The target is the quinol monooxygenase YgiN from Microbacterium, possibly one domain of it: MIRTILTFDVPLDRIDSILDAYEREDILQRSMDEAGGVAADISVATDGSGRVLVTALWPDEAAYQRWVDNPFRAESNGRLGELMNGVVGVGQTFRVMSGAEG

The starting binder is a nanobody, numbered sequentially along its chain: QVQLVESGGGLVQAGGSLRLSCAASGFTDGIKVMAWYRQAPGKEREWVAAISRSTGDTRYADSVKGRFTISRDNAKNTVYLQMNSLKPEDTAVYYCNVIVQIRPIYDVEYWGQGTQVTVSA

Predicted structure:
Amino acid sequence: MIRTILTFDVPLDRIDSILDAYEREDILQRSMDEAGGVAADISVATDGSGRVLVTALWPDEAAYQRWVDNPFRAESNGRLGELMNGVVGVGQTFRVMSGAEG
Amino acid sequence: QVQLVESGGGLVQAGGSLRLSCAASGFTDGIKVMAWYRQAPGKEREWVAAISRSTGDTRYADSVKGRFTISRDNAKNTVYLQMNSLKPEDTAVYYCNVIVQIRPIYDVEYWGQGTQVTVSA
Repeated sequence: MIRTILTFDVPLDRIDSILDAYEREDILQRSMDEAGGVAADISVATDGSGRVLVTALWPDEAAYQRWVDNPFRAESNGRLGELMNGVVGVGQTFRVMSGAEG
Repeated sequence: QVQLVESGGGLVQAGGSLRLSCAASGFTDGIKVMAWYRQAPGKEREWVAAISRSTGDTRYADSVKGRFTISRDNAKNTVYLQMNSLKPEDTAVYYCNVIVQIRPIYDVEYWGQGTQVTVSA
């Protein structure tokens, strides 16, 4: 499995609107359904910094690449794109080697 | 970085046609998805159409399906929107958008300045 991580720092006054855009458009679930992803979540740092973390799990690198190339990404990004204006995200990709469930 | 230059907007009668173009320059090898959005006065920006640079797969908003066609010319790094059977409700500023994957692997969006389309009754 491949884990992708996207982190970005947003002004504190935009965090709620960004989370609302994700929820209103069901972005996480639709992206998983559209591209064959396994799971995704969005989190906010507990330190009040405004850092947001979006993670996703993919069956393999090819599935992630097909998501990267998928035009659905633009369909889901209207209001979110406006809210993210001037925000730069940093993405990383990891190969999952082991895991556990609680 | 990517720079986007839009053209082709204007005034047209209902039922008419326009073709919008958006030429991308700069760091274009990372472009994965190209799209058009529009924003009417007092409304939120809405997605219109998108195309995958590599696969050519397309998607359309329901309000334009069958009337608008998105296409691309990868050699020119240009995306087009052919708009047919235009209606007054298509009146808006149309924005070009690209999604770029940059190393380390992350996505950046770039937007054009917009081009006005006005459809008179």

Every structure and binding outcome here comes from prediction rather than measurement.

## Trial 1: Positions 52 and 58

Ser52→Phe/Thr58→Ser alters the binder's CDR2, where Ser52 hydrogen-bonds to the backbone of target Asp69 and Thr58 grazes target Pro71. Predicted binding is far weaker than for the parent, here the starting design. No reliable complex emerges. Phenylalanine cannot make serine's hydrogen bond and may be too bulky, though the two mutations are not separated.

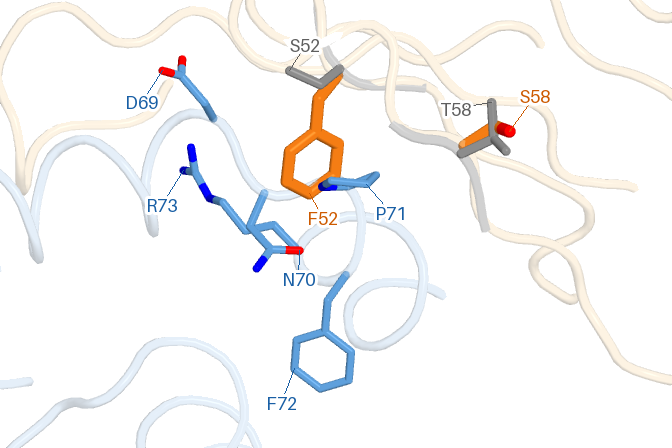
Ser52→Phe/Thr58→Ser is overlaid on the parent's pose near target Asp69 and Pro71, with old side chains gray, new ones orange and target residues blue. In every panel, a dashed line is a polar contact in that particular model; a bond that most other predictions lack is treated as absent in the text.

## Trial 2: Positions 32, 51 and 59

In Lys32→Asp/Ile51→Arg/Arg59→His, the CDR1 lysine rests against target Val68 and the isoleucine skims target Pro71. Binder Arg59 forms salt bridges with target Glu34 and Glu75 and lies against Pro71 and Phe72. The variant comes out far behind in the prediction, with no dependable pose. Histidine, shorter and mostly neutral, probably cannot serve both glutamates.

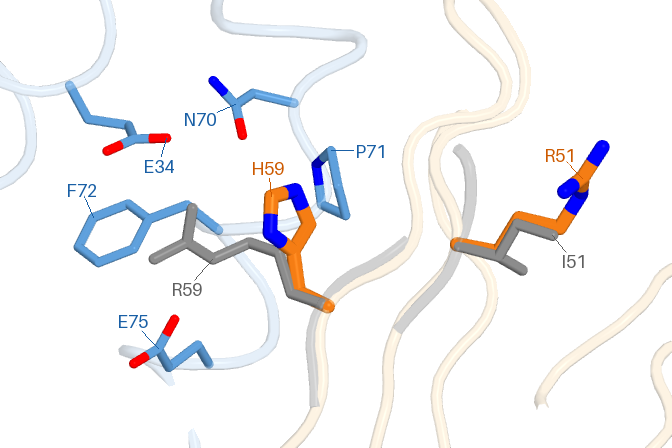
Arg59→His and Ile51→Arg are overlaid on the parent's pose near target Glu34, Pro71 and Glu75.

## Trial 3: Positions 33 and 105

Val33→Ile/Ile105→Asn replaces a CDR1 valine touching target Pro71 and a CDR3 isoleucine whose backbone bonds to that of target Gly91. Predicted affinity increases, and this variant becomes the parent. Binder Ile33 covers target Asp69, Asn70 and Pro71, while Asn105 touches Gly91 and hydrogen-bonds to Tyr64 and the Ile5 backbone. Either the broader packing or the new bonds could be responsible.

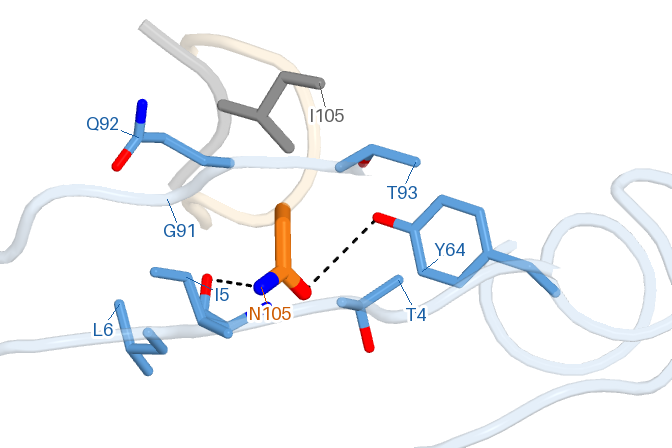
Ile105→Asn is shown near target Ile5, Tyr64 and Gly91, with the old binder overlaid on the new pose.

## Trial 4: Positions 32, 55 and 58

Lys32→Asn/Thr55→His/Thr58→Ser removes the lysine on target Val68 and two threonines that brush target Asp69 and Pro71. Predicted binding is weaker. The pose is too uncertain to assign contacts, leaving the cause unresolved.

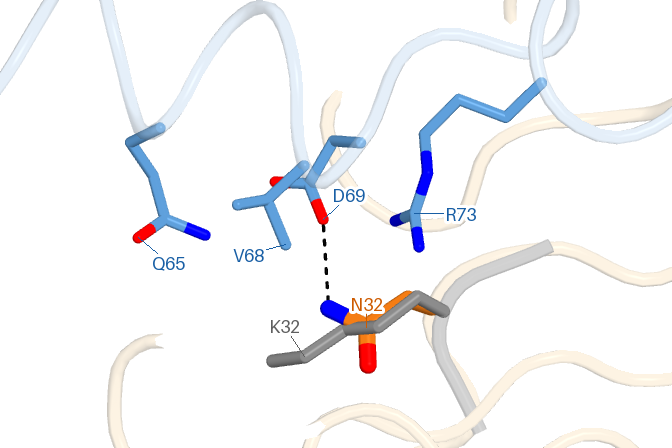
Lys32→Asn is shown near target Val68 and Asp69.

## Trial 5: Positions 54 and 109

Ser54→Asn/Glu109→Asn changes a CDR2 serine bonded to target Asp69 and a CDR3 glutamate that, in this parent, only grazes target Gly81. The pair comes out ahead in the prediction and is kept. Binder Asn54 retains the hydrogen bond and adds packing against Asp69, while Asn109 bonds to target Asn77. Shedding a negative charge near an acidic surface may also help.

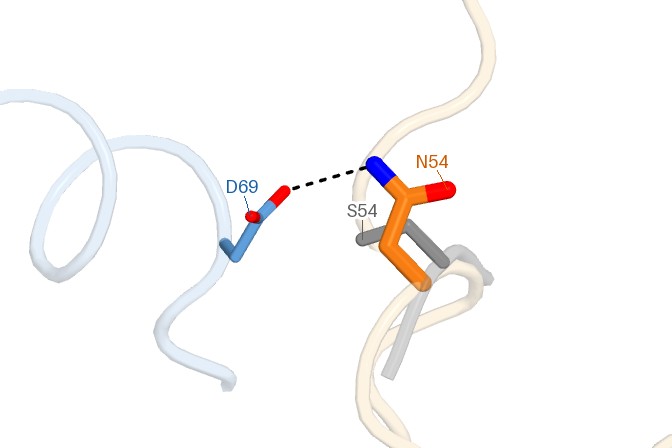
Ser54→Asn is shown beside target Asp69.

## Trial 6: Positions 57, 59 and 109

Asp57→Tyr/Arg59→Gly/Asn109→Arg replaces the aspartate on target Pro71, the asparagine bonded to target Asn77, and the arginine bridging target Glu34 and Glu75, which also lies near the like-charged target Arg30. Predicted affinity decreases sharply. No trustworthy pose remains. Glycine gives up the arginine's salt bridges and packing, which plausibly outweighs any relief from repulsion.

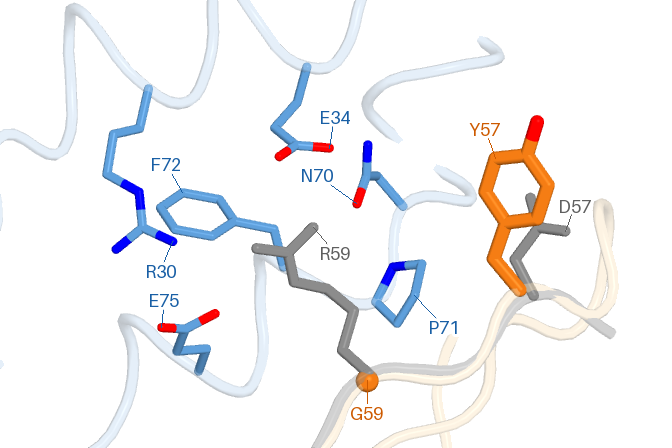
Arg59→Gly and Asp57→Tyr are overlaid on the parent's pose near target Arg30, Glu34, Pro71 and Glu75.

## Trial 7: Positions 32, 106 and 107

Before Lys32→Arg/Tyr106→Asp/Asp107→Thr, the lysine touches target Val68, the CDR3 tyrosine lies on target Gly89, and its neighboring aspartate pairs with target Arg73. Predicted binding is stronger, so all three carry forward. Binder Arg32 adds a salt bridge to target Asp69. Binder Asp106 touches target Val88 and bonds to the Gly91 backbone, and Thr107 pairs backbone to backbone with Gly89. These gains apparently outweigh losing the Arg73 bridge and several hydrogen bonds from binder Asn105.

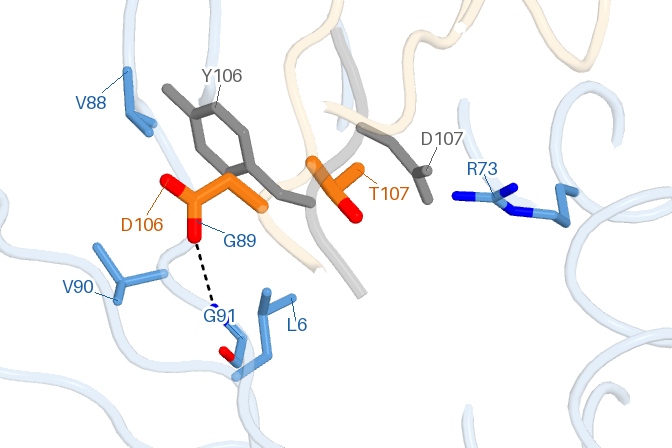
Tyr106→Asp and Asp107→Thr are shown near target Arg73, Val88, Gly89 and Gly91.

## Trial 8: Position 99

Ile99→Leu reshapes a CDR3 side chain lying against target Arg73. On its own it increases predicted affinity and is retained. Leucine touches the same arginine, while binder Asn109 trades its bond with target Asn77 for one to the Met84 backbone. The different branching may fit better, but the contacts offer no clear explanation.

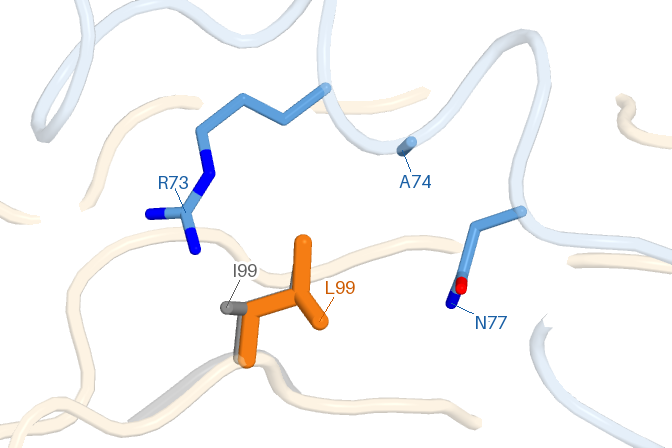
Ile99→Leu is shown near target Arg73, Ala74 and Asn77.

## Trial 9: Positions 51 and 99

Ile51→Val/Leu99→Phe alters a marginal contact with target Pro71 and the leucine on target Arg73. The variant comes out ahead in the prediction and takes over as parent. Binder Val51 remains marginal, but Phe99 spreads across target Arg73, Ala74 and Asn77. Framework Glu44 and Arg45 also gain packing on target Arg79 and Gly78, respectively. The ring's wider coverage is the likelier cause, although it is not tested alone.

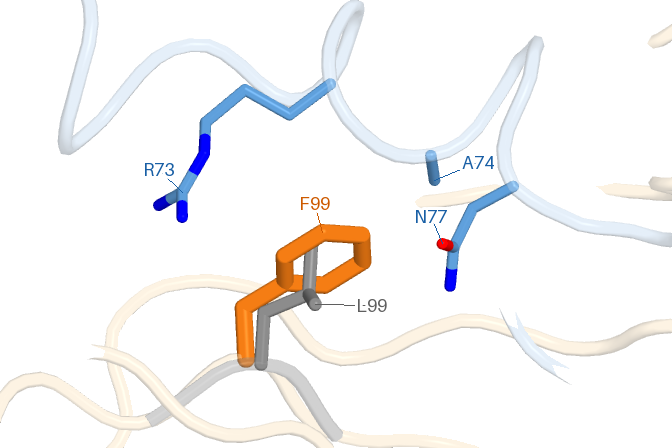
Leu99→Phe is shown near target Arg73, Ala74 and Asn77.

## Trial 10: Positions 54 and 57

Asn54→Tyr/Asp57→Val exchanges the asparagine bonded to target Asp69 and the aspartate on target Pro71. Predicted binding is weaker. Valine still meets the proline, but tyrosine scarcely reaches Asp69. Binder Arg59 also loses its bridge to target Glu34, and Phe99 covers less of the helix, so the cost may be spread over several sites.

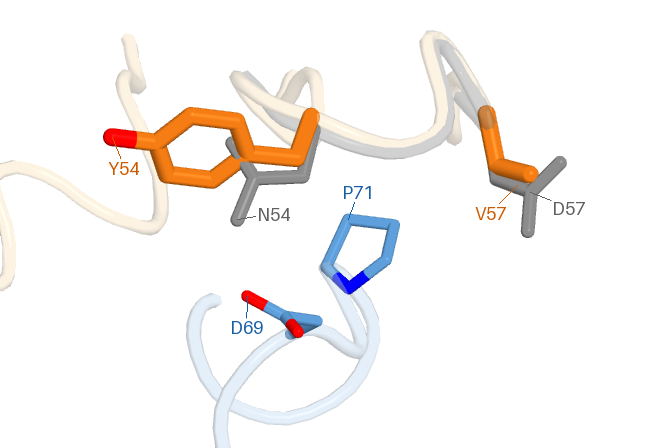
Asn54→Tyr and Asp57→Val are shown near target Asp69 and Pro71.

## Trial 11: Positions 32 and 54

Arg32→Lys/Asn54→Ser restores two starting residues at positions that both engage target Asp69, through a salt bridge and a hydrogen bond. Predicted affinity decreases greatly. Serine keeps the hydrogen bond without the packing, and lysine touches only target Val68. The looser hold on Asp69 suggests that positive charge alone is not enough at binder position 32.

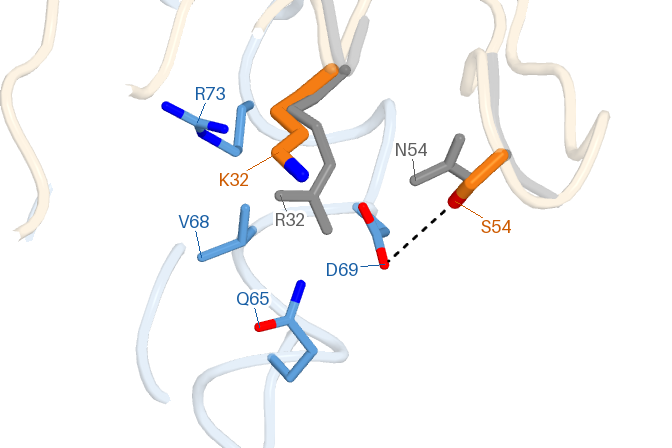
Arg32→Lys and Asn54→Ser are shown near target Val68 and Asp69.

## Trial 12: Positions 59 and 97

Arg59→Lys/Asn97→Pro changes the arginine spanning target Glu34 and Glu75 and an asparagine at the base of CDR3 that skims target Asn77. This pair comes out far behind in the prediction. The pose shifts, lysine bridges only Glu75, and proline makes no stable contact. Both the lost bridge and proline's constraint on the backbone could contribute.

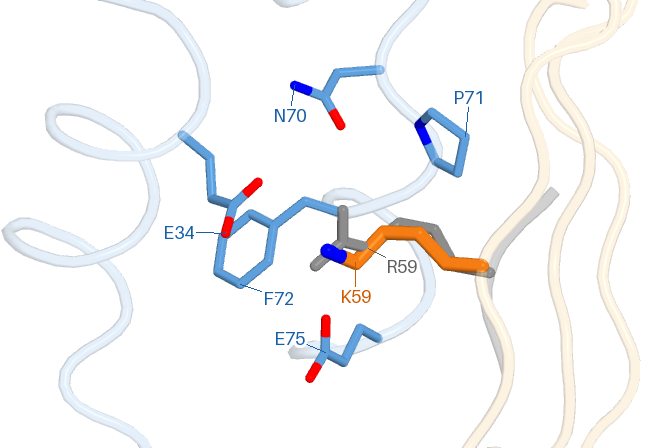
Arg59→Lys is shown near target Glu34, Pro71, Phe72 and Glu75.

## Trial 13: Positions 32, 99 and 101

Arg32→Lys/Phe99→Ile/Gln101→Glu affects the salt bridge to target Asp69, the ring on target Arg73, Ala74 and Asn77, and a CDR3 glutamine touching target Val68. Predicted binding is much weaker. Glutamate keeps the Val68 contact, but lysine misses Asp69, isoleucine falls short of Asn77, and binder Thr107 loses its backbone bond to target Gly89. The losses probably add up.

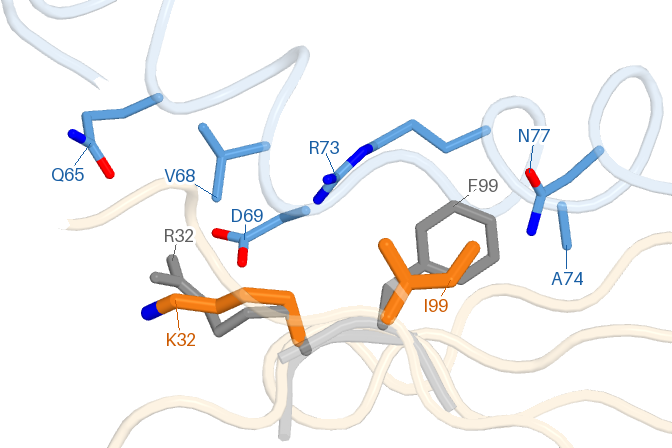
Phe99→Ile and Arg32→Lys are shown near target Asp69, Arg73, Ala74 and Asn77.

## Trial 14: Position 57

Asp57→Ile puts a hydrophobic side chain in place of the aspartate on target Pro71. Predicted affinity decreases. Isoleucine touches the same proline, so the contacts do not explain the result. Aspartate may help orient the nearby binder Arg59 or shape CDR2.

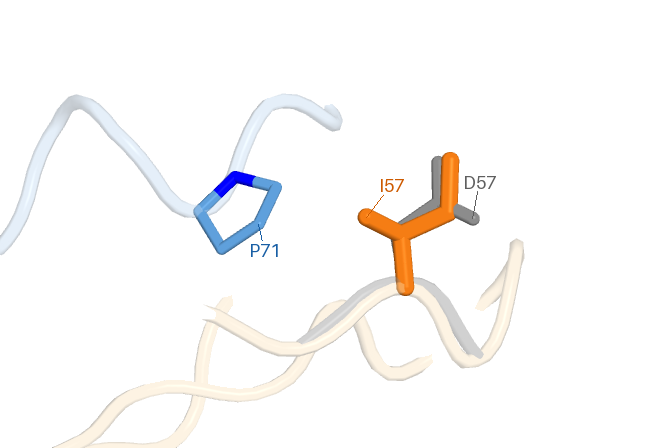
Asp57→Ile is shown beside target Pro71.

## Trial 15: Positions 106 and 107

Asp106→Ala/Thr107→Ile replaces the pair that bonds to the backbone of target Gly91 and Gly89 and touches target Val88 and Leu6. The variant comes out far behind in the prediction. Alanine only brushes Gly89, isoleucine lies against target Arg73 instead, and both bonds disappear. Small polar residues appear better at holding CDR3 along this strand.

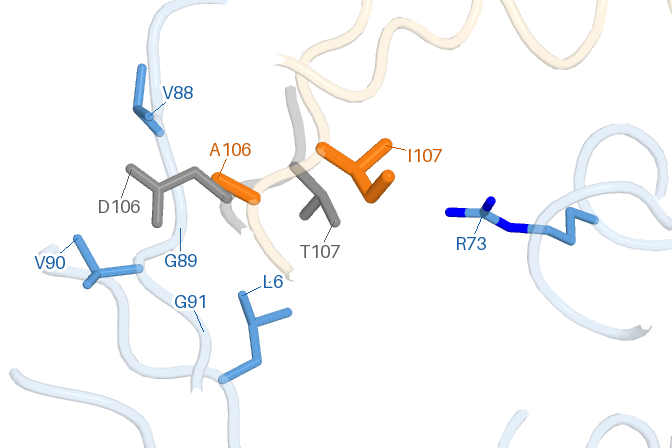
Thr107→Ile and Asp106→Ala are shown near target Leu6, Arg73, Gly89 and Gly91.

## Trial 16: Positions 32 and 99

Arg32→Gln/Phe99→Leu removes the charge paired with target Asp69 and the ring spanning target Arg73 to Asn77. Predicted binding is far weaker. Glutamine hydrogen-bonds to Arg73, and leucine touches that residue alone. The new bond seemingly cannot make up for the lost bridge and packing.

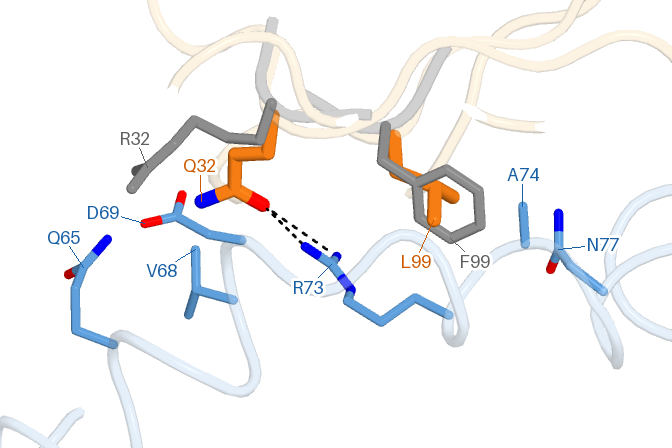
Arg32→Gln and Phe99→Leu are shown near target Asp69, Arg73 and Asn77.

## Trial 17: Positions 32 and 109

Arg32→Ile/Asn109→Phe replaces the arginine on target Val68 and Asp69 and an asparagine now barely reaching target Asn77. Predicted affinity decreases steeply. Isoleucine keeps only the Val68 contact, phenylalanine remains peripheral, and binder Thr107 loses its bond to target Gly89. The missing salt bridge is again a likely contributor.

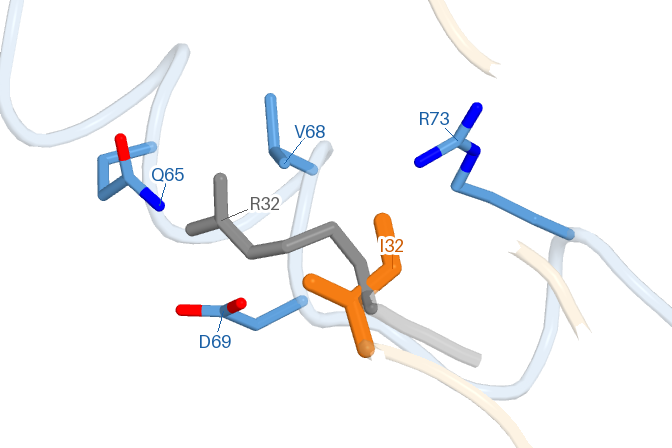
Arg32→Ile is shown near target Val68 and Asp69.

## What the target wants

The best design is that of trial 9, which comes out far ahead of the start in the prediction and has a confidently modelled interface: QVQLVESGGGLVQAGGSLRLSCAASGFTDGIRIMAWYRQAPGKEREWVAAVSRNTGDTRYADSVKGRFTISRDNAKNTVYLQMNSLKPEDTAVYYCNVFVQIRPNDTVNYWGQGTQVTVSA

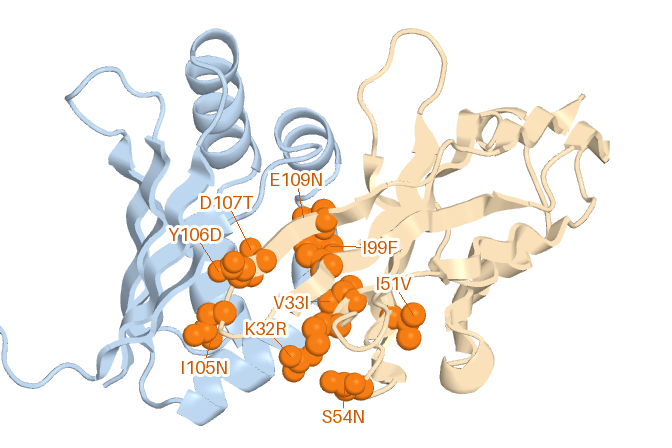
The final complex shows the target in pale blue, the binder in pale orange and side chains that differ from the start as orange spheres.

The predictions favor arginine at binder positions 32 and 59, facing target Asp69 and the Glu34/Glu75 pair. Small polar Ser52 and Asn54 complete the hold on Asp69, while Ile33 and Asp57 suit the surface around target Pro71. Binder position 99 favors a broad hydrophobic side chain, with phenylalanine covering target Arg73, Ala74 and Asn77. Farther along CDR3, Asp106 and Thr107 bond to the backbone of target Gly91 and Gly89.

Framework residues, never varied here, also carry the modelled interface. Binder Tyr37, Trp47 and Trp111 lie along the target between Ala74 and Asn85, Glu44 pairs with target Arg24 and Arg79, and Arg45 pairs with target Glu82.

The predictions argue against replacing either favored arginine, even with lysine, against aromatic residues at 52 or 54, and against hydrophobic replacements at 57, 106 or 107. Only Ile99→Leu and Asp57→Ile are tested alone, so the other preferences are inferred from combined mutations.